# Side-chain swaps in a nanobody against a Sphaerobacteraceae carrier domain

The starting design is a 125-residue nanobody (VHH) that finds no well-defined position on its target, a carrier domain-containing protein from Sphaerobacteraceae. All structures and binding effects here are computed predictions, with no experimental measurement behind them.

Target sequence, possibly one domain of the protein: MTVDGAVKGPIREWLMANATGGRPVSDDQPLIRDGLLTSLMVVELVMFLEQQFGVVIDDMDVSEENFASIQAIAELVDRKRA

Starting nanobody: QVQLVETGGGLVQTGGSLRLSCKASGRTGSIESMGWFRQAPGKERDFVAKIYFGSDYKTYADSVKGRFTISRDNASNMVYLLMNNLKPEDTAVYYCAALVLSSDENLFSSLKYYWGQGTQVTVSS

Numbering is sequential along each chain. Target residues are always labelled as such; all others belong to the nanobody. Each trial is compared with the parent, the best design up to that point.

## Trial 1: Y52R, L107Y

Y52 in CDR2 becomes arginine and L107 in CDR3 becomes tyrosine; neither has assignable contacts beforehand. The variant ranks lower. Its placement is also uncertain, so no contact explains the result.

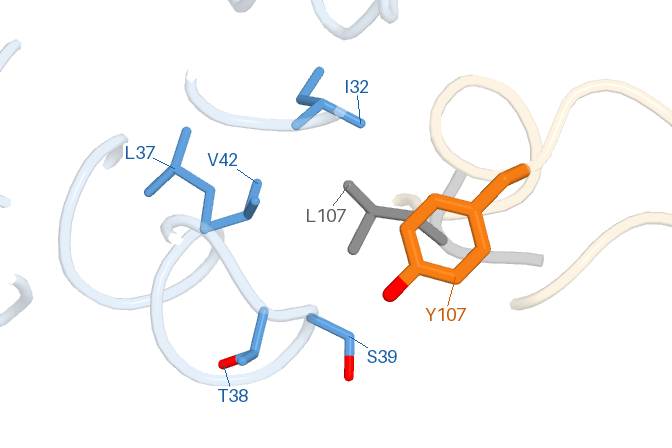
L107Y near target I32, T38, S39 and V42, with the old side chain gray, the new one orange and target residues blue. Dashes in these pictures mark polar contacts in a single prediction; the text counts only contacts that most of the models share.

## Trial 2: Y57F, T59D, L107I

CDR2 loses a hydroxyl at 57 and acquires an acid at 59, while L107 becomes its isomer, isoleucine. Predicted affinity is lower. The nanobody still has no settled position, leaving the cause open.

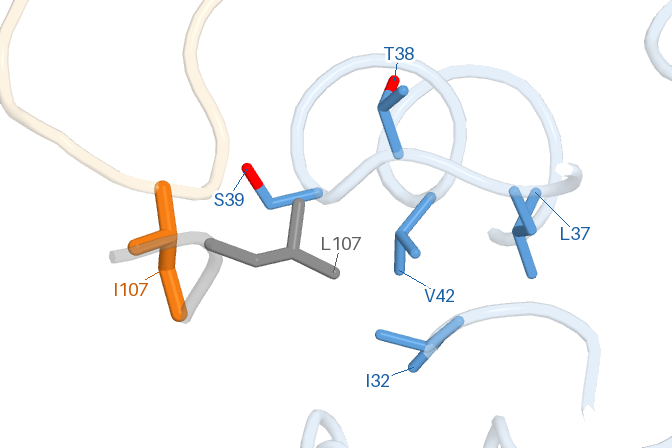
L107I near target I32, T38, S39 and V42.

## Trial 3: Y57F, L107M, F108N

Y57F now accompanies a flexible methionine at 107 and a small amide in place of the F108 ring. These swaps are predicted to impair binding. There is again no dependable interface to interpret.

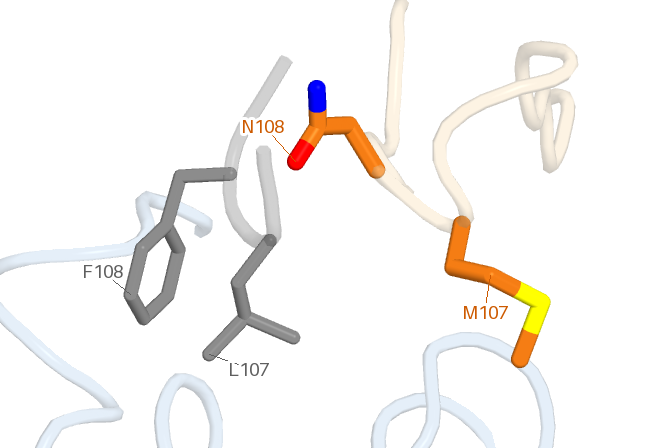
F108N and L107M in an overlay, with no target residues drawn.

## Trial 4: L107I, L111I

Two CDR3 leucines, with no known partners, become isoleucines. Predicted binding is far stronger, and this variant becomes the parent.

A defined complex emerges on a largely helical surface. I107 rests against target T38 and S39, and I111 against target S39, V42, V43 and V62. Isoleucine stays hydrophobic but branches closer to the backbone, which may fit this valine-rich patch better. Neither swap is tested alone, so the credit is shared.

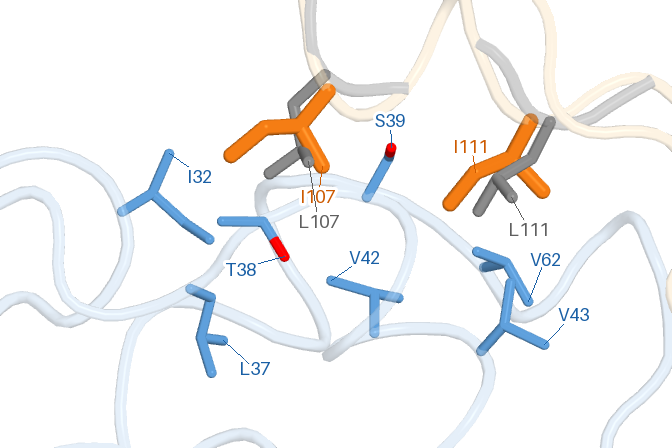
L107I and L111I with target T38, S39, V42, V43 and V62.

## Trial 5: L99I, L101A, F108G, I111T

These swaps reshape L99, which touches target V43, and shorten L101, which meets target S39, L40 and V43. They also remove the F108 ring from a pocket of target I32, V42, V62, S63, E64 and F67, and put a hydroxyl among the valines around I111. The result is a large predicted loss. The nanobody can no longer be placed reliably, plausibly because so much nonpolar surface is gone.

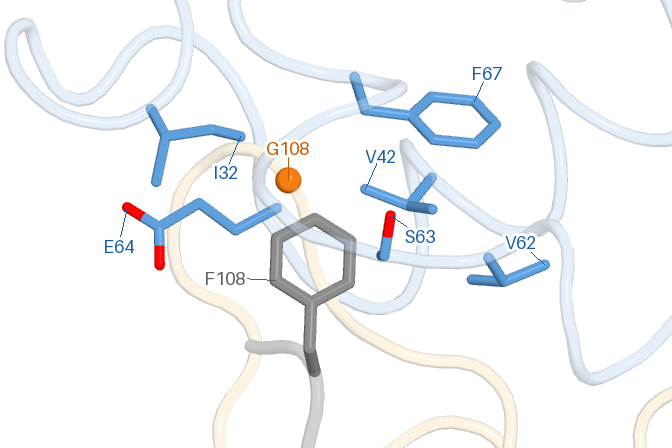
F108G in an overlay with target I32, V42, V62 and F67.

## Trial 6: Y52K, L99Y, I107T, I111W

Lysine replaces Y52, which touches target M47 and hydrogen-bonds to target E50. Aromatics replace L99 and I111 beside target V43, and threonine replaces I107 beside target T38 and S39. The variant ranks far lower. No clear binding mode remains; the rings may crowd the helix, although the other swaps could matter as much.

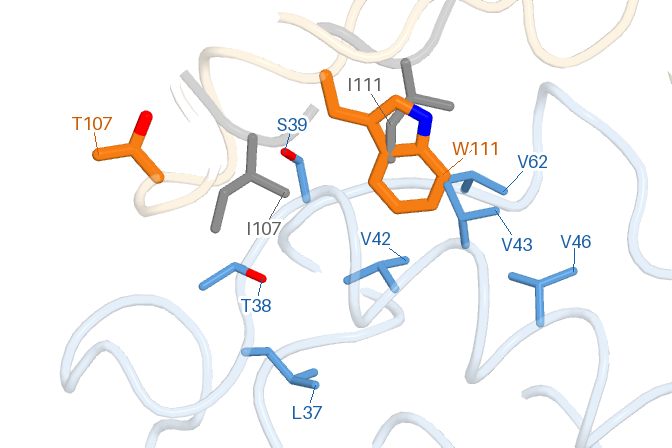
I111W and I107T with target T38, S39, V42, V43 and V62.

## Trial 7: E32Q, Y52W, Y57F, Y113F

E32 in CDR1, against target V43, loses its charge. Three tyrosines become other aromatics: Y52 by target M47 and E50, Y57 by target M47 and Q51, and Y113 by target D59. Predicted affinity is higher, and all four swaps carry forward.

W52 spans target V43, V46, M47 and E50, keeping the hydrogen bond. F57 meets target E50 and Q51, F113 reaches target D58, D59 and V62, and Q32 stays on target V43. Elsewhere, K50 settles against target E50, while S55 eases off target M47 and L101 off target V43. Broader aromatic coverage and less negative charge near an acidic target may both help.

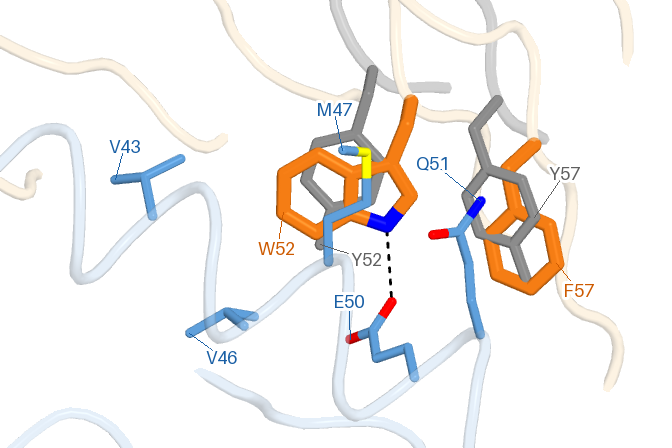
Y52W and Y57F with target V43, V46, M47, E50 and Q51.

## Trial 8: L99Y, L101A, F108D, F113L

L99, on target V43, grows, and L101, on target S39 and L40, shrinks. Aspartate replaces F108 in its pocket, and leucine replaces F113 by target D58, D59 and V62. Predicted binding is much weaker. The complex becomes ill-defined, and a charge in the largely nonpolar pocket is one likely cause.

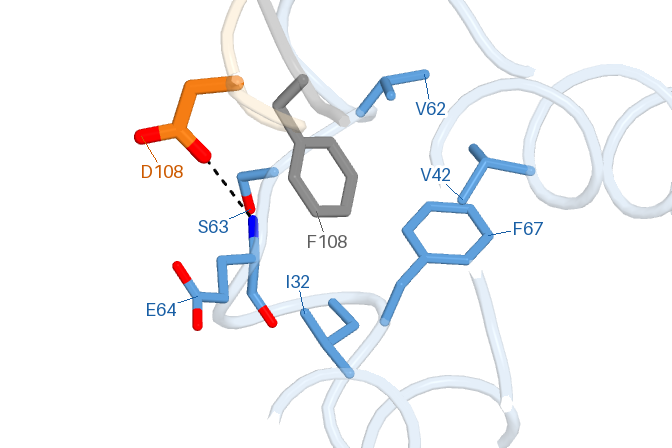
F108D with target I32, V42, V62, E64 and F67.

## Trial 9: K50A, F57W, F108L, I111N

Alanine replaces K50, which forms a salt bridge with target E50 and a hydrogen bond to the backbone of target I57. F57, on target E50 and Q51, enlarges. F108 and I111, which share target V42 and V62, become leucine and asparagine. The design ranks far below the parent. Its position is unresolved, perhaps because polar anchoring and hydrophobic packing are disturbed together.

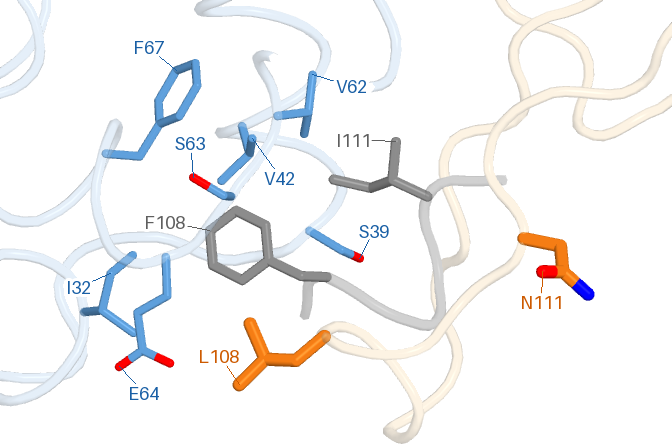
F108L and I111N in an overlay with target I32, S39, V42 and V62.

## Trial 10: S55P, F57Y, F108Y

Proline replaces S55, which only grazes target M47. Hydroxyls are added to F57, on target E50 and Q51, and to F108 in its pocket. This is a predicted loss.

P55 now contacts target M47, but Y57 keeps only target Q51. Y108 hydrogen-bonds to the backbone of target E64 while losing target V42, V62 and F67. The new bond may not repay the lost hydrophobic contact.

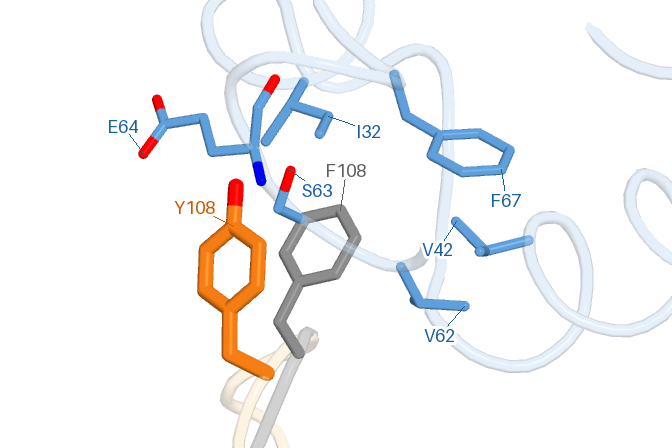
F108Y with target I32, V42, V62, E64 and F67.

## Trial 11: T59Y, F108L, I111L

T59, at the edge of target V56, becomes tyrosine. Leucines replace F108 in the pocket and I111 on target V42, V43 and V62. Predicted affinity is far lower.

Y59 lies along target G54, V55 and V56 with backbone hydrogen bonds, and the I107 backbone bonds to target S39. However, both leucines miss target V62, L108 also misses target F67, and F57 and L99 lose packing. The added peripheral bonds apparently cannot offset a looser core.

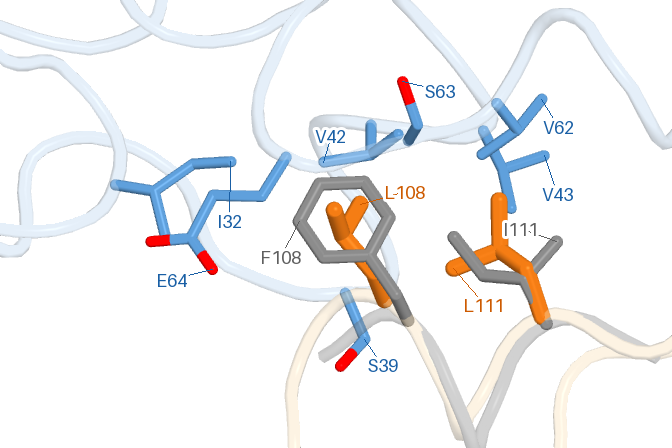
F108L and I111L with target I32, V42, V43 and V62.

## Trial 12: K50T, F57W, S110V

Threonine replaces K50, the salt-bridge partner of target E50, and the neighbouring F57 becomes tryptophan. Valine replaces S110, which hydrogen-bonds to target S39. The combination is predicted to impair binding severely. No reliable arrangement is found; losing the lysine or enlarging the ring may contribute, as in trial 9.

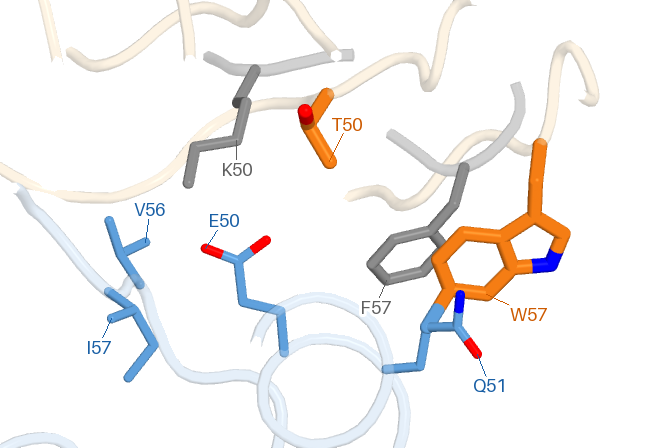
F57W and K50T with target E50, Q51, V56 and I57.

## Trial 13: F57R, I107V, S110A, F113Q

Polar side chains replace F57, on target E50 and Q51, and F113, on target D58, D59 and V62. I107 and S110, both at target S39, are trimmed. The variant ranks lower.

V107 adds target V42, while A110 gives up the hydrogen bond. R57 keeps only target Q51, and Q113 only target D59, bonding to its backbone. W52 and L99 also lose packing, so reduced surface contact is a plausible cause.

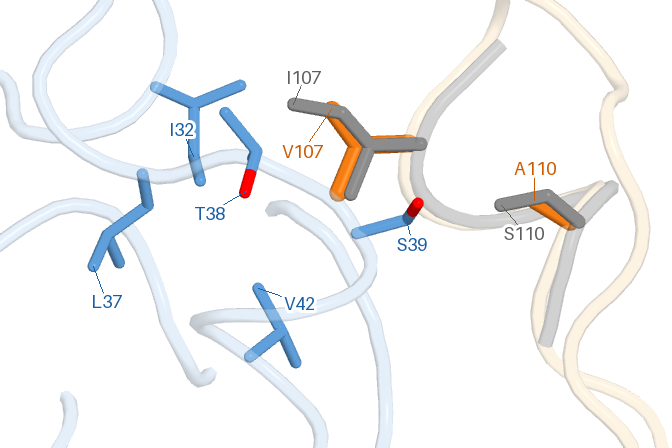
I107V and S110A with target T38, S39 and V42.

## Trial 14: S55G, T59V, F108Q, S110R

S55 and T59, in marginal contact with target M47 and V56 respectively, become glycine and valine. Glutamine replaces the pocket residue F108, and arginine replaces S110 at target S39. A large predicted loss follows.

Q108 has no lasting contact, R110 only brushes target S39, and K50, W52 and I107 lose packing. New contacts form between V59 and target V56, F37 and target D58, and the S109 backbone and target S39, but they probably cannot compensate for the vacated pocket.

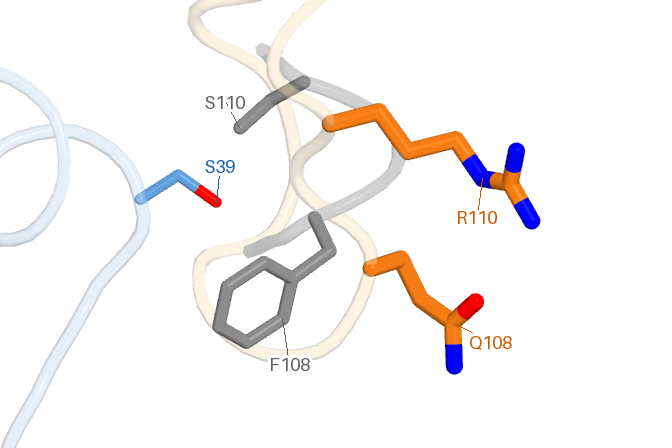
F108Q and S110R in an overlay with target S39.

## Trial 15: K50R, F57P, F108L, S110N

Beside target E50, K50 becomes arginine and F57 proline. Leucine replaces F108 in the pocket, and asparagine replaces S110 at target S39. Predicted binding is far weaker.

R50 and N110 preserve their predecessors' polar bonds, and T59, L101 and I107 gain contacts. But P57 trades target E50 for M47, and L108 again misses target V62 and F67. The missing rings are the likelier explanation.

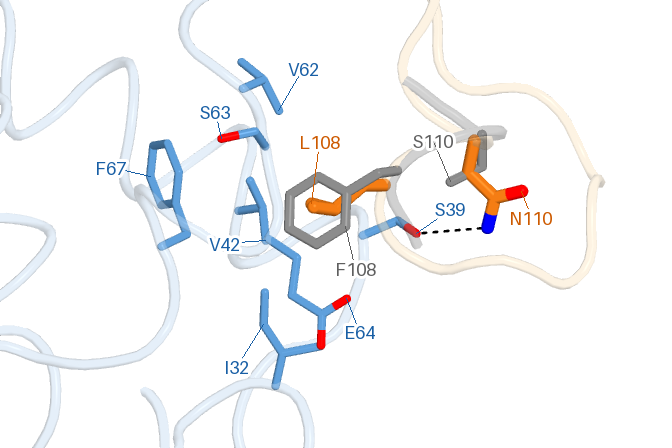
F108L and S110N with target S39, V42, V62 and F67.

## Trial 16: W52M, F108L, I111V, F113R

Three rings are removed: W52 from target V43, V46, M47 and E50, F108 from the pocket, and F113 from target D58, D59 and V62. I111, on the valine patch, is shortened. The design ranks much lower. Its docking is uncertain, consistent with a widespread loss of close packing.

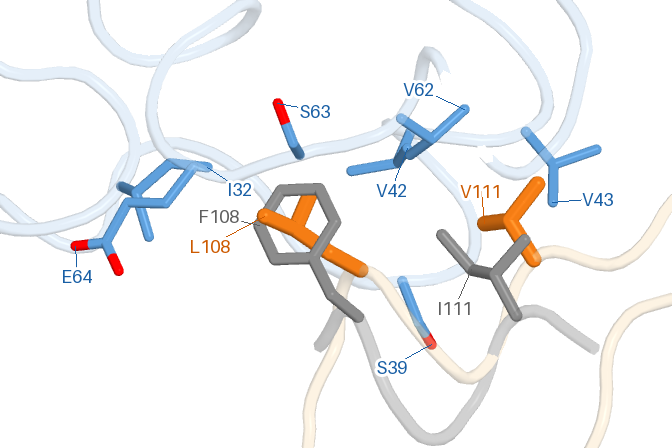
F108L and I111V with target I32, V42, V43 and V62.

## Trial 17: F108N, F113I

The two phenylalanines that touch target V62 become asparagine and isoleucine. Predicted affinity is much lower. The model no longer settles on an interface. Asparagine is probably too small and polar for the pocket, though F113I may contribute.

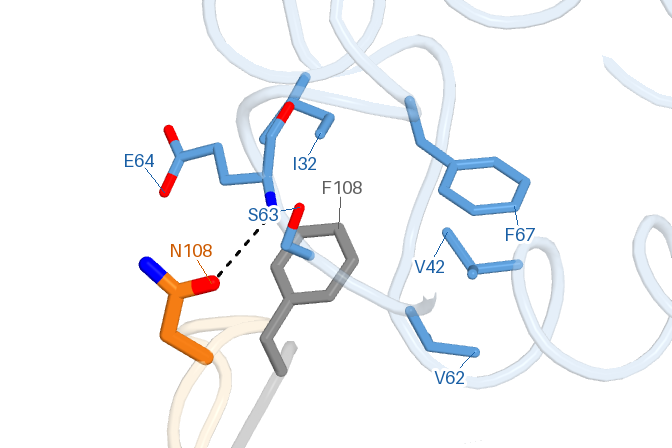
F108N with target I32, V42, V62 and F67.

## Trial 18: S102T, N106D, S110A

S102 and N106, neither in steady contact with the target, become threonine and aspartate. S110 loses the hydroxyl that bonds to target S39. The swaps are predicted to improve binding, and the variant becomes the parent.

T102 and D106 remain off the interface, and A110 only skims target S39. That hydrogen bond thus appears dispensable, but the contacts do not explain the gain.

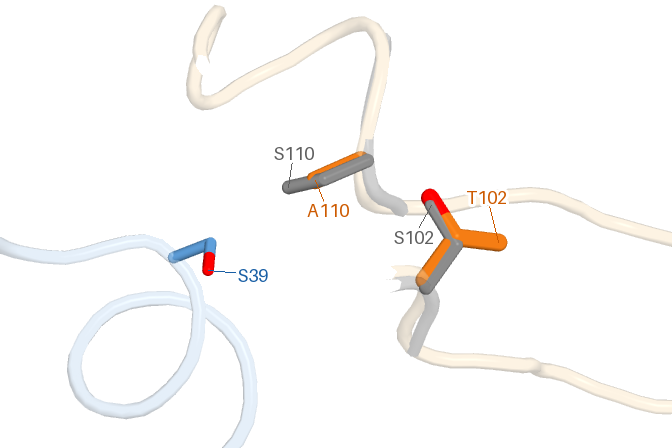
S110A and S102T with target S39.

## Trial 19: K50W, W52L, S55M

Tryptophan replaces K50, which bonds to target E50 and I57. Leucine replaces W52 on target V43, V46, M47 and E50, and methionine replaces S55 near target M47. The variant ranks far lower. It has no clear placement, possibly because CDR2 loses both its salt bridge and its broad contact with the helix.

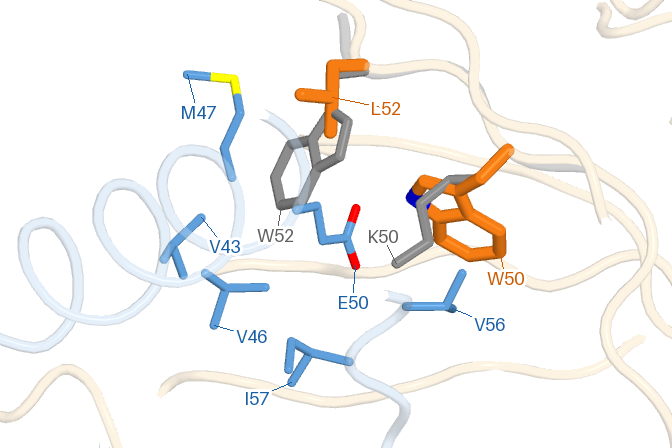
W52L and K50W in an overlay with target V46, M47, E50 and I57.

## The resulting design

The best design comes from trial 18 and carries E32Q, Y52W, Y57F, S102T, N106D, L107I, S110A, L111I and Y113F. It ranks far higher than the start, and its interface is predicted with moderate confidence.

Final nanobody: QVQLVETGGGLVQTGGSLRLSCKASGRTGSIQSMGWFRQAPGKERDFVAKIWFGSDFKTYADSVKGRFTISRDNASNMVYLLMNNLKPEDTAVYYCAALVLTSDEDIFSAIKFYWGQGTQVTVSS

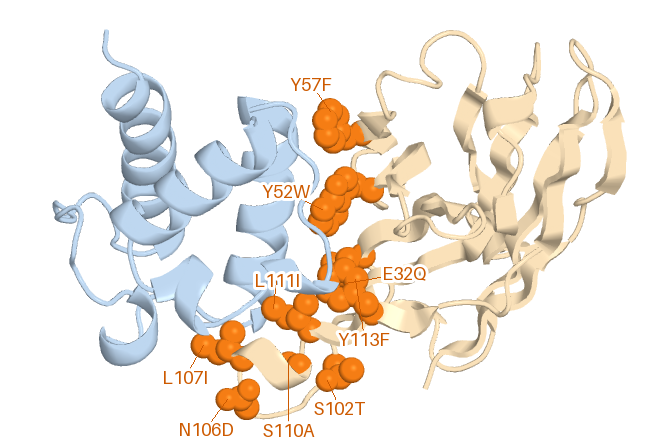
The final complex, with the target pale blue, the nanobody pale orange and side chains that differ from the start as orange spheres.

## What the target wants from a binder

The predictions favor a hydrophobic CDR3 fitted around target V42, V43 and V62. Phenylalanine at 108 fills the pocket lined by target I32 and F67, with isoleucines at 107 and 111 alongside. Leucines at 99 and 101 cover the adjoining helix, and phenylalanine at 113 lies over target D58, D59 and V62.

In CDR2, they favor a positive side chain at 50 to pair with target E50, tryptophan at 52 across the helix, and phenylalanine at 57. Neutral Q32 on target V43 and framework F47 on target V56 complete the interface, while a small alanine suffices at 110.

Because swaps always come in groups, these preferences are inferences. The most consistent is to keep F108, since every variant replacing it ranks lower, even with leucine or tyrosine. The predictions also disfavor polar or bulky residues at 111, an uncharged residue at 50, nonaromatic residues at 52, and extra hydrogen bonds gained at the expense of hydrophobic packing.